# Side-chain chemistry of a minibinder against a DUF7660 domain-containing protein

The site on this DUF7660 domain-containing protein posed a mixed chemical problem. Its helices presented aromatic and aliphatic groups, which favor burial, beside acidic groups, which need water or polar partners.

Target sequence: MELHERLGAVRDSASFLEFARALARDHATSSDWENTTPGAFLEGAIAWAQDSDFGLSQGLASSNPWQQFAVFLYCGKLYE

Starting minibinder, 93 residues: RPPRDYRLIVENLTPDAPRPRIIDLGPAIYVDEDGRVRMIQGPSAPLDVPTLLDVRRAARRLARAMGDEDEAAVEIEDPYGNRLRVRLTLLAQ

In silico complex, binder last:
């Protein structure tokens, strides 16, 4: 299952942890990361959350905070 | 060199994709006098997050590569296998 497909499937703590593990594996194996230090990763995720009202402006549902948290982590990879 | 603002346009090159053929993301890229590239387009776009992030990365890289051109484009593949054209166009003063 691709990383973006796992992201779309997040709905609870178990699927969130499965996604987070997949993201960690992606960091170890992928060369397409823009935010390659822990600080840059966190600042990227924070910037996305601030810019998007924690994803609500992009259509995420406040009834699924686990997916909001997963998209936060995903954006840490590439959001600038 | 003078700072530059670019409009970002995404064209869907895959005929059957469930997206508009052209998505205009408006003013999106600022290049300062030192050539530093900054993304100014917000995350509110008619694109899913993984695709939007790939488009934004492509746009930043294109802006760094294009120098002082008024327009440039690059083709990418989104996470779902759809072909996209990412195009930057200089905004008039």
């Amino acid at each position: 299952m691709e990383l973006h497909e796992r992201l779309g499937a997040v709905r609870d703590s178990a699927s969130f942890l499965e996604f987070a593990r997949a993201l960690a594996r992606d960091h170890a194996t992928s060369s397409d990361w823009e935010n390659t230090t822990p600080g840059a990763f966190l600042e990227g995720a924070i910037a996305w959350a601030q810019d998007s009202d924690f994803g609500l402006s992009q259509g995420l549902a406040s009834s699924n905070p686990w997916q909001q948290f997963a998209v936060f982590l995903y954006c840490g990879k590439l959001y600038e | 060199r003078p700072p530059r603002d670019y409009r970002l346009i995404v064209e869907n090159l895959t005929p059957d994709a469930p997206r508009p053929r052209i998505i205009d993301l408006g003013p999106a890229i600022y290049v300062d006098e030192d050539g530093r590239v900054r993304m100014i387009q917000g995350p509110s776009a008619p694109l899913d997050v993984p695709t939007l992030l790939d488009v934004r990365r492509a746009a930043r890289r294109l802006a760094r590569a294009m120098g002082d051109e008024d327009e440039a484009a690059v083709e990418i593949e989104d996470p779902y296998g759809n072909r996209l054209r990412v195009r930057l166009t200089l905004l008039a003063q």

In the starting complex, the binder's first helix set V49, P50 and L53 against a nonpolar patch including target V71, Y74 and L78. Binder R56, R57, R60 and R61 faced the loops bearing target D32, E34 and E80.

Binding was never measured; all structures and outcomes here were computed predictions. Each design introduced binder mutations into the parent sequence, meaning the best one found up to that point, and was compared with it.

## V to K at position 49, R to A at 56, R to Y at 57

Predicted binding was much weaker, and the binder could not be placed reliably. Plausibly, lysine suited target V71 poorly, while replacing R57 forfeited a salt bridge to target D32.

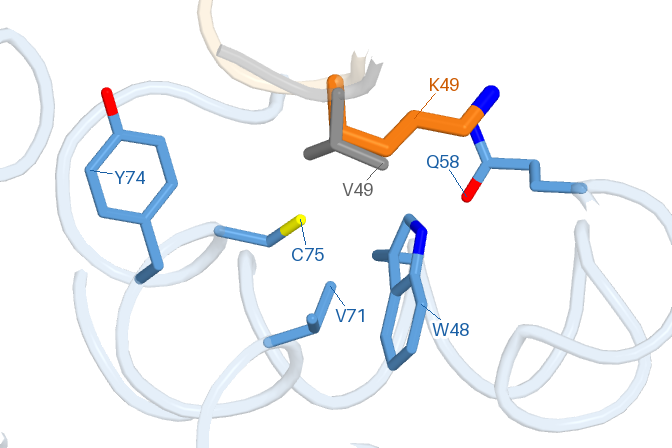
V to K at position 49, overlaid on the parent pose near target V71 and Y74, with the old side chain gray, the new orange and target residues blue. Here and below, any dashes link polar atoms that lie close in one sampled model; the text follows the consensus of the predictions, so the two can differ.

## D to Y at position 5, V to I at 49

This pair was predicted to bind better and was carried forward. Where valine had met only target V71, the larger isoleucine also reached Q58 and L60, suggesting fuller packing. Binder R57 gained a salt bridge to target E34, although binder P43 lost contacts. Position 5 had no lasting target contact, but a contribution from it could not be excluded.

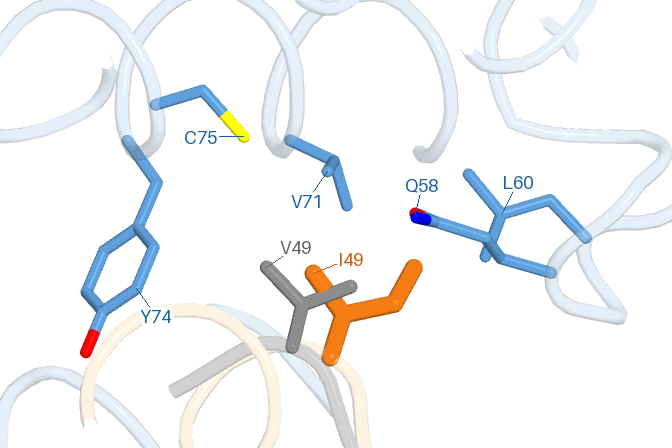
V to I at position 49, with target Q58, L60 and V71.

## R to E at position 56, R to K at 57, R to Q at 61

The design was predicted to bind far worse, with no dependable arrangement of the chains. Binder R57 and R61 had both paired with target E34, and R56 had bonded to the target E80 backbone. Reducing positive charge beside these acidic loops probably hurt.

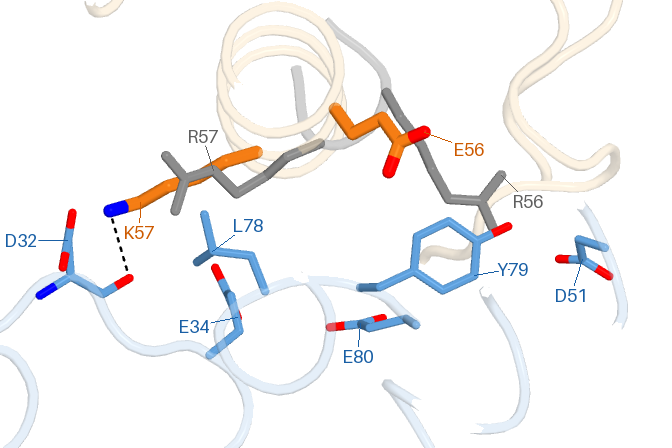
R to K at position 57 and R to E at 56, with target D32, E34 and E80.

## L to K at position 53, R to P at 56, R to K at 57

Predicted binding weakened sharply, leaving the binder's placement uncertain. L53 had rested against target Y74, C75, L78 and Y79, an unlikely home for a charge. Proline, lacking a backbone amide hydrogen, may also have disrupted the helix.

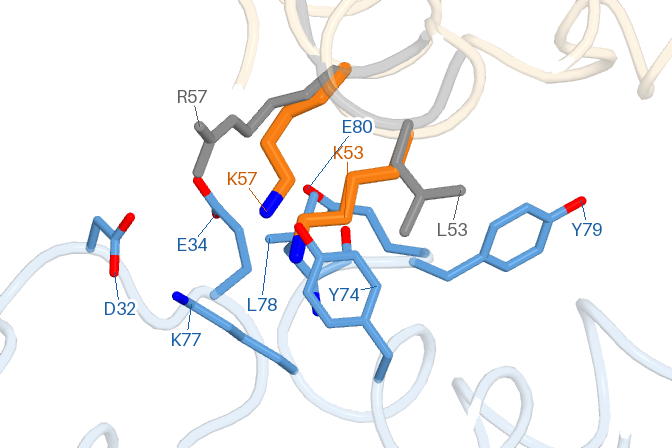
L to K at position 53 and R to K at 57, overlaid on the parent pose near target E34, Y74 and L78.

## R to A at position 56, P to G at 79

These truncations gave much weaker predicted binding and no trustworthy pose. Binder R56 had lain against target Y79, and binder P79 against target H4. Both replacements offered less surface to bury, and glycine may have loosened its loop.

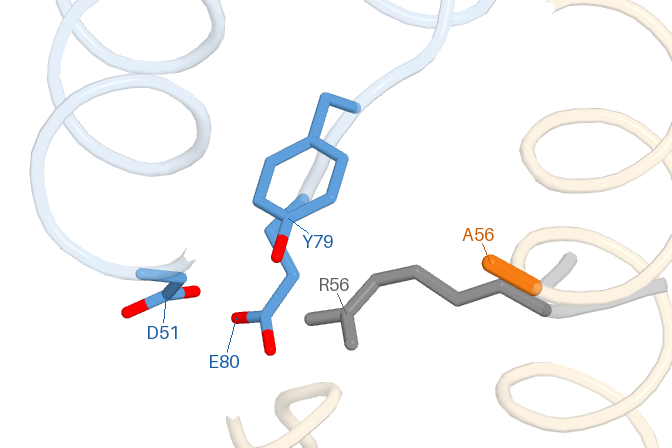
R to A at position 56, with target D51, Y79 and E80.

## P to I at position 50, R to N at 60, P to Y at 79

Far worse binding was predicted, and the new contacts could not be assigned. Both prolines had touched target H4, and R60 had met target E80. The loss could have reflected altered shape, rigidity or charge.

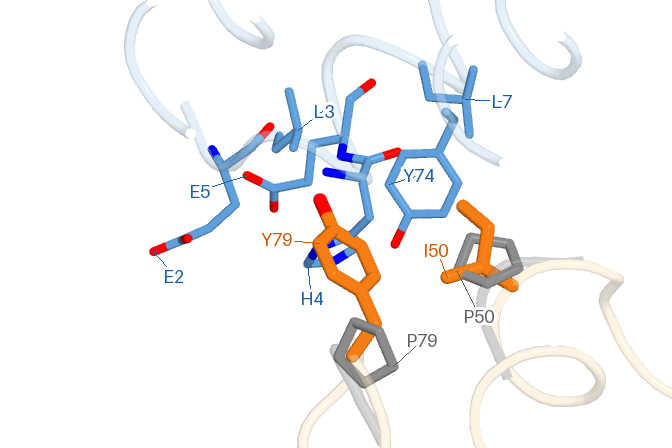
P to Y at position 79 and P to I at 50, overlaid on the parent pose near target H4 and Y74.

## L to M at position 53, R to Y at 56, D to R at 70

Predicted binding became much stronger, and this design became the parent sequence. Methionine, longer and unbranched, kept leucine's partners and also reached target W48. Tyrosine preserved the contact with target Y79 and the hydrogen bond to the E80 backbone while adding L78. Loop position 70 remained outside the interface.

The binder's fourth strand also engaged: the V37 and M39 backbones hydrogen-bonded to target E80 and Y79, respectively, and R38 formed a salt bridge with target D51. A better-fitting helix may have let the strand settle, though no mutation was tested alone.

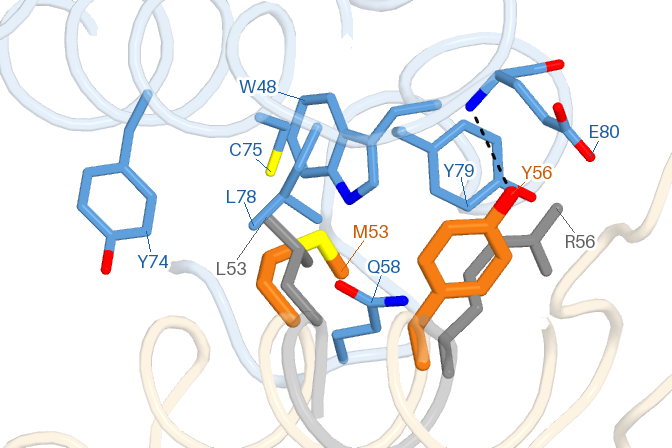
L to M at position 53 and R to Y at 56, with target W48, L78 and Y79.

## R to N at position 38, G to Y at 42, L to Y at 52

This combination was predicted to bind much worse. In its loop, Y42 gained hydrogen bonds to target W48 and Q58. However, N38 lost the salt bridge to target D51, binder Y52 only grazed target Q58, and the strand's backbone bonds to the target disappeared. The new contacts apparently could not repay those losses.

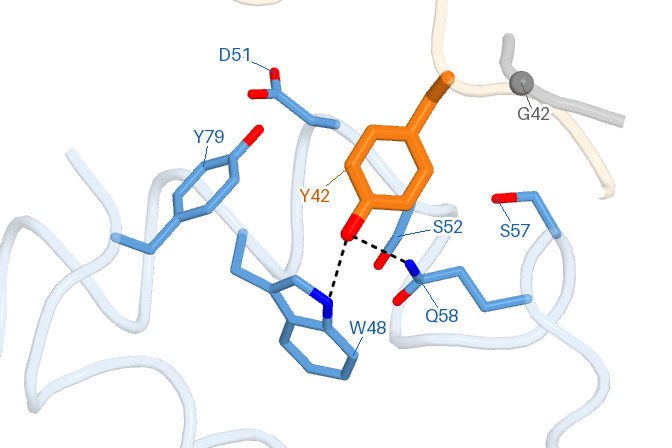
G to Y at position 42, with target W48, Q58 and Y79.

## A to S at position 17, A to V at 45

Predicted binding was essentially unchanged, so the parent sequence was retained. Both loop positions were peripheral: S17 found no steady partner, and V45 merely brushed target S57.

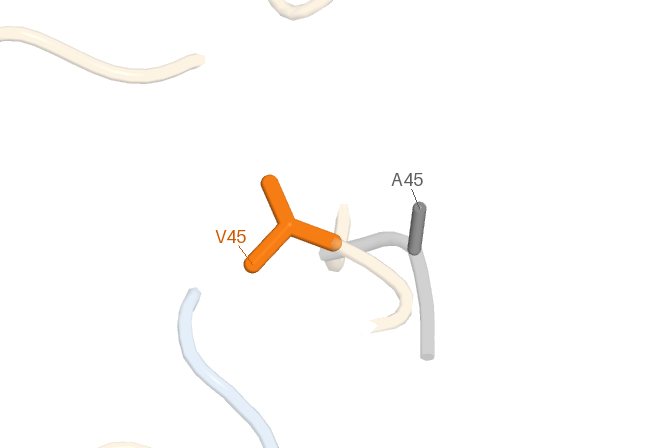
A to V at position 45, with no target residue close enough to draw.

## R to T at position 36, I to N at 40, Y to H at 56

A large drop in predicted binding followed. T36 gave up contact with target E80, and N40 a marginal one with target D51. The smaller histidine ring still met target Y79 but lost L78 and the E80 backbone. The strand's bonds to the target also vanished, suggesting that helix and strand supported one another.

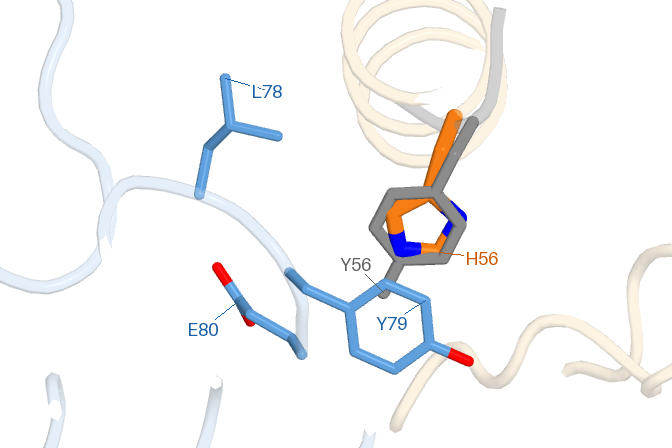
Y to H at position 56, with target L78, Y79 and E80.

## A to S at position 17, S to D at 44, M to V at 53

Here predicted binding was far weaker. Of methionine's partners, valine retained only target Y74, while binder S17 and D44 made no lasting contact. The binder shifted, moving M39 from target Y79 toward D51, S57 and Q58. Valine was probably too short, although the added negative charge may have contributed.

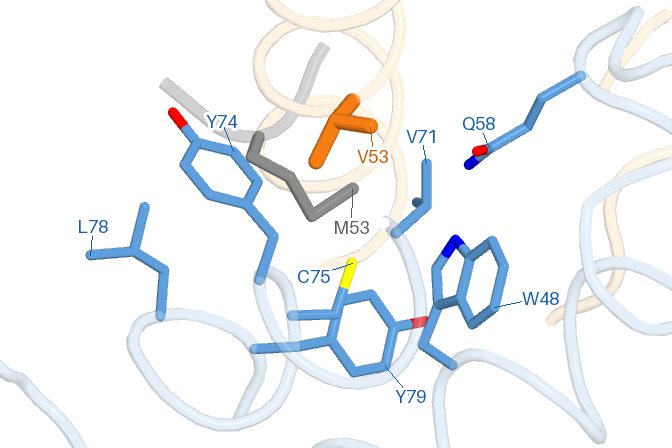
M to V at position 53, with target W48, Y74 and Y79.

## I to V at position 9, E to A at 69

The design was predicted to bind about as well as the parent sequence and was not kept. Neither the strand position, 9, nor the loop position, 69, engaged the target before or after.

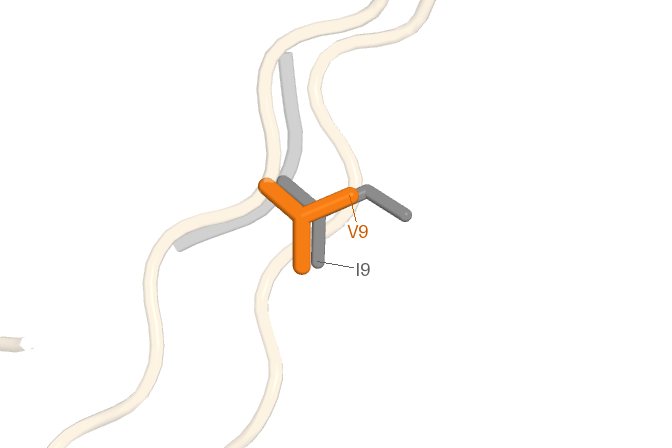
I to V at position 9, with no target residue near enough to show.

## Y to A at position 56, R to H at 57

Together these greatly weakened predicted binding. Alanine scarcely reached target Y79 and lost tyrosine's other contacts. Histidine touched target E34 and bonded to the L78 backbone but, being mostly neutral, did not replace arginine's salt bridges to D32 and E34.

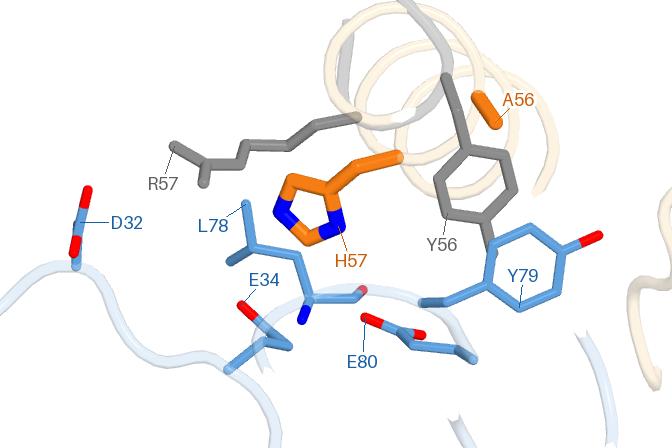
R to H at position 57 and Y to A at 56, with target D32, E34 and Y79.

## M to L at position 53, R to H at 60, R to K at 64

The prediction was for much worse binding. Leucine reached only target Y74 and C75, H60 lost the salt bridge to target E34, and K64 lost that to target E80. Binder Y56 also shed contacts. All three replacements were shorter, so reach may have mattered alongside charge.

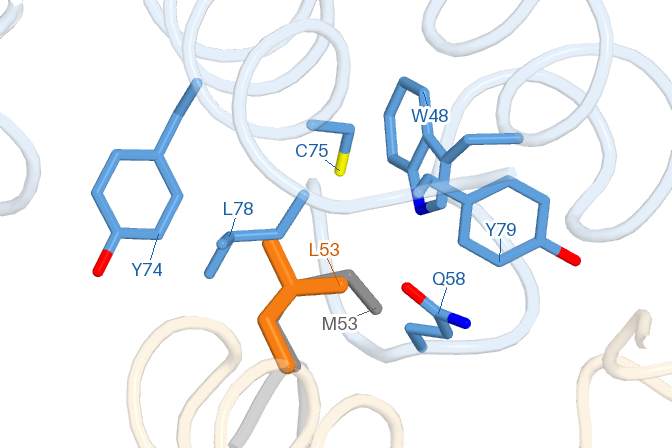
M to L at position 53, with target W48, Y74 and C75.

## R to V at position 38, M to F at 53

Predicted binding fell steeply, and no reliable complex emerged. Valine could not pair with target D51 as arginine had, and a rigid phenyl ring may have fitted poorly where methionine had lain among target W48, Y74 and Y79.

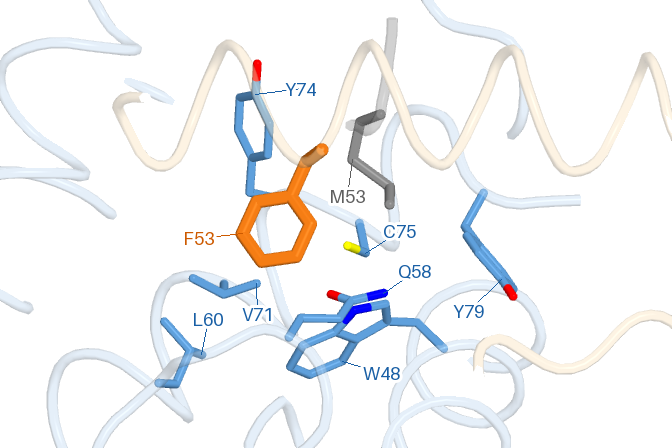
M to F at position 53, with target W48, Y74 and Y79.

## R to F at position 36, R to I at 60

With these mutations the binder was predicted to bind far worse. F36 lost contact with target E80. I60 only skimmed that residue, losing arginine's bonds to target E34 and the L78 backbone, and the strand's polar links broke too. Nonpolar groups seemed ill suited to this acidic edge.

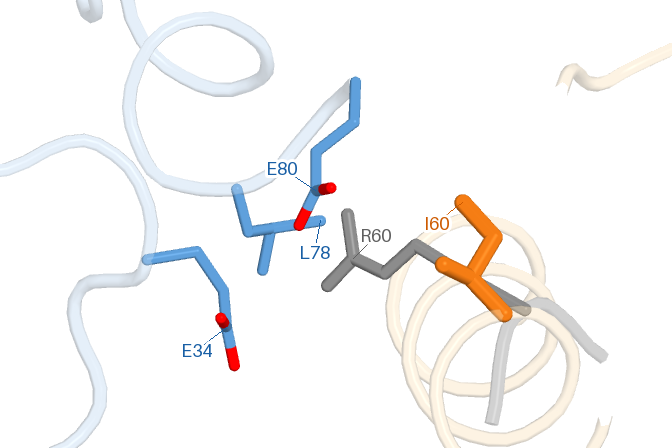
R to I at position 60, with target E34, L78 and E80.

## L to F at position 25, Y to L at 30, D to P at 48

Stronger binding was predicted, and all three mutations were kept. The contacts did not explain the gain: none of these positions steadily touched the target, and binder V37 and I49 even lost interactions. Proline may have stiffened the loop preceding the helix, or the strand mutations may have altered internal packing.

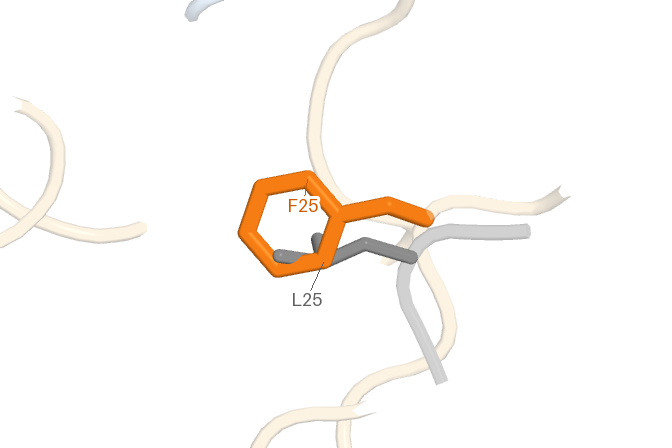
L to F at position 25, with no target residue within drawing range.

## What the predictions favored

The last design was the best overall, with a confidently modelled interface and much stronger predicted binding than the start. It carried the new residues Y5, F25, L30, P48, I49, M53, Y56 and R70.

Final sequence: RPPRYYRLIVENLTPDAPRPRIIDFGPAILVDEDGRVRMIQGPSAPLPIPTLMDVYRAARRLARAMGDEREAAVEIEDPYGNRLRVRLTLLAQ

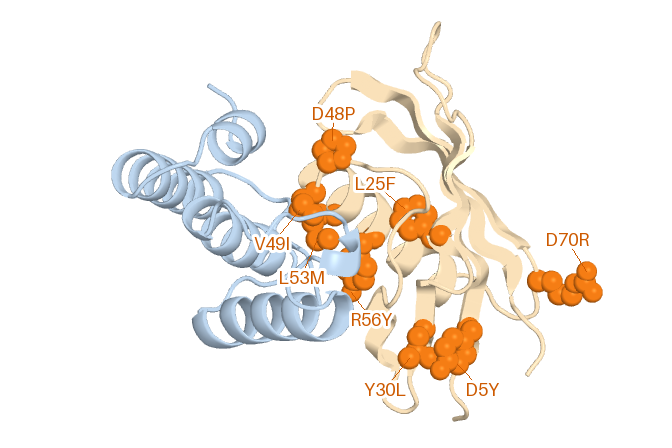
The final complex, with the target pale blue, the binder pale orange and side chains differing from the start as orange spheres.

Because mutations came in groups, individual preferences remained inferences. The predictions favored a helix with a nonpolar center: isoleucine at 49 against target V71, flexible methionine at 53 reaching target W48, and tyrosine at 56 spanning target Y79 and the E80 backbone. Binder prolines 50 and 79 covered target H4. Around this center, the predictions favored arginines at 57, 60, 61 and 64 for target D32, E34 and E80, and a strand offering R36 to target E80, R38 to target D51 and the M39 backbone to target Y79.

The changes to avoid, by these predictions, were charge at 49 or 53, a shorter or aromatic side chain at 53, small, acidic or helix-breaking residues at 56, and replacement of the arginines paired with the target's acids.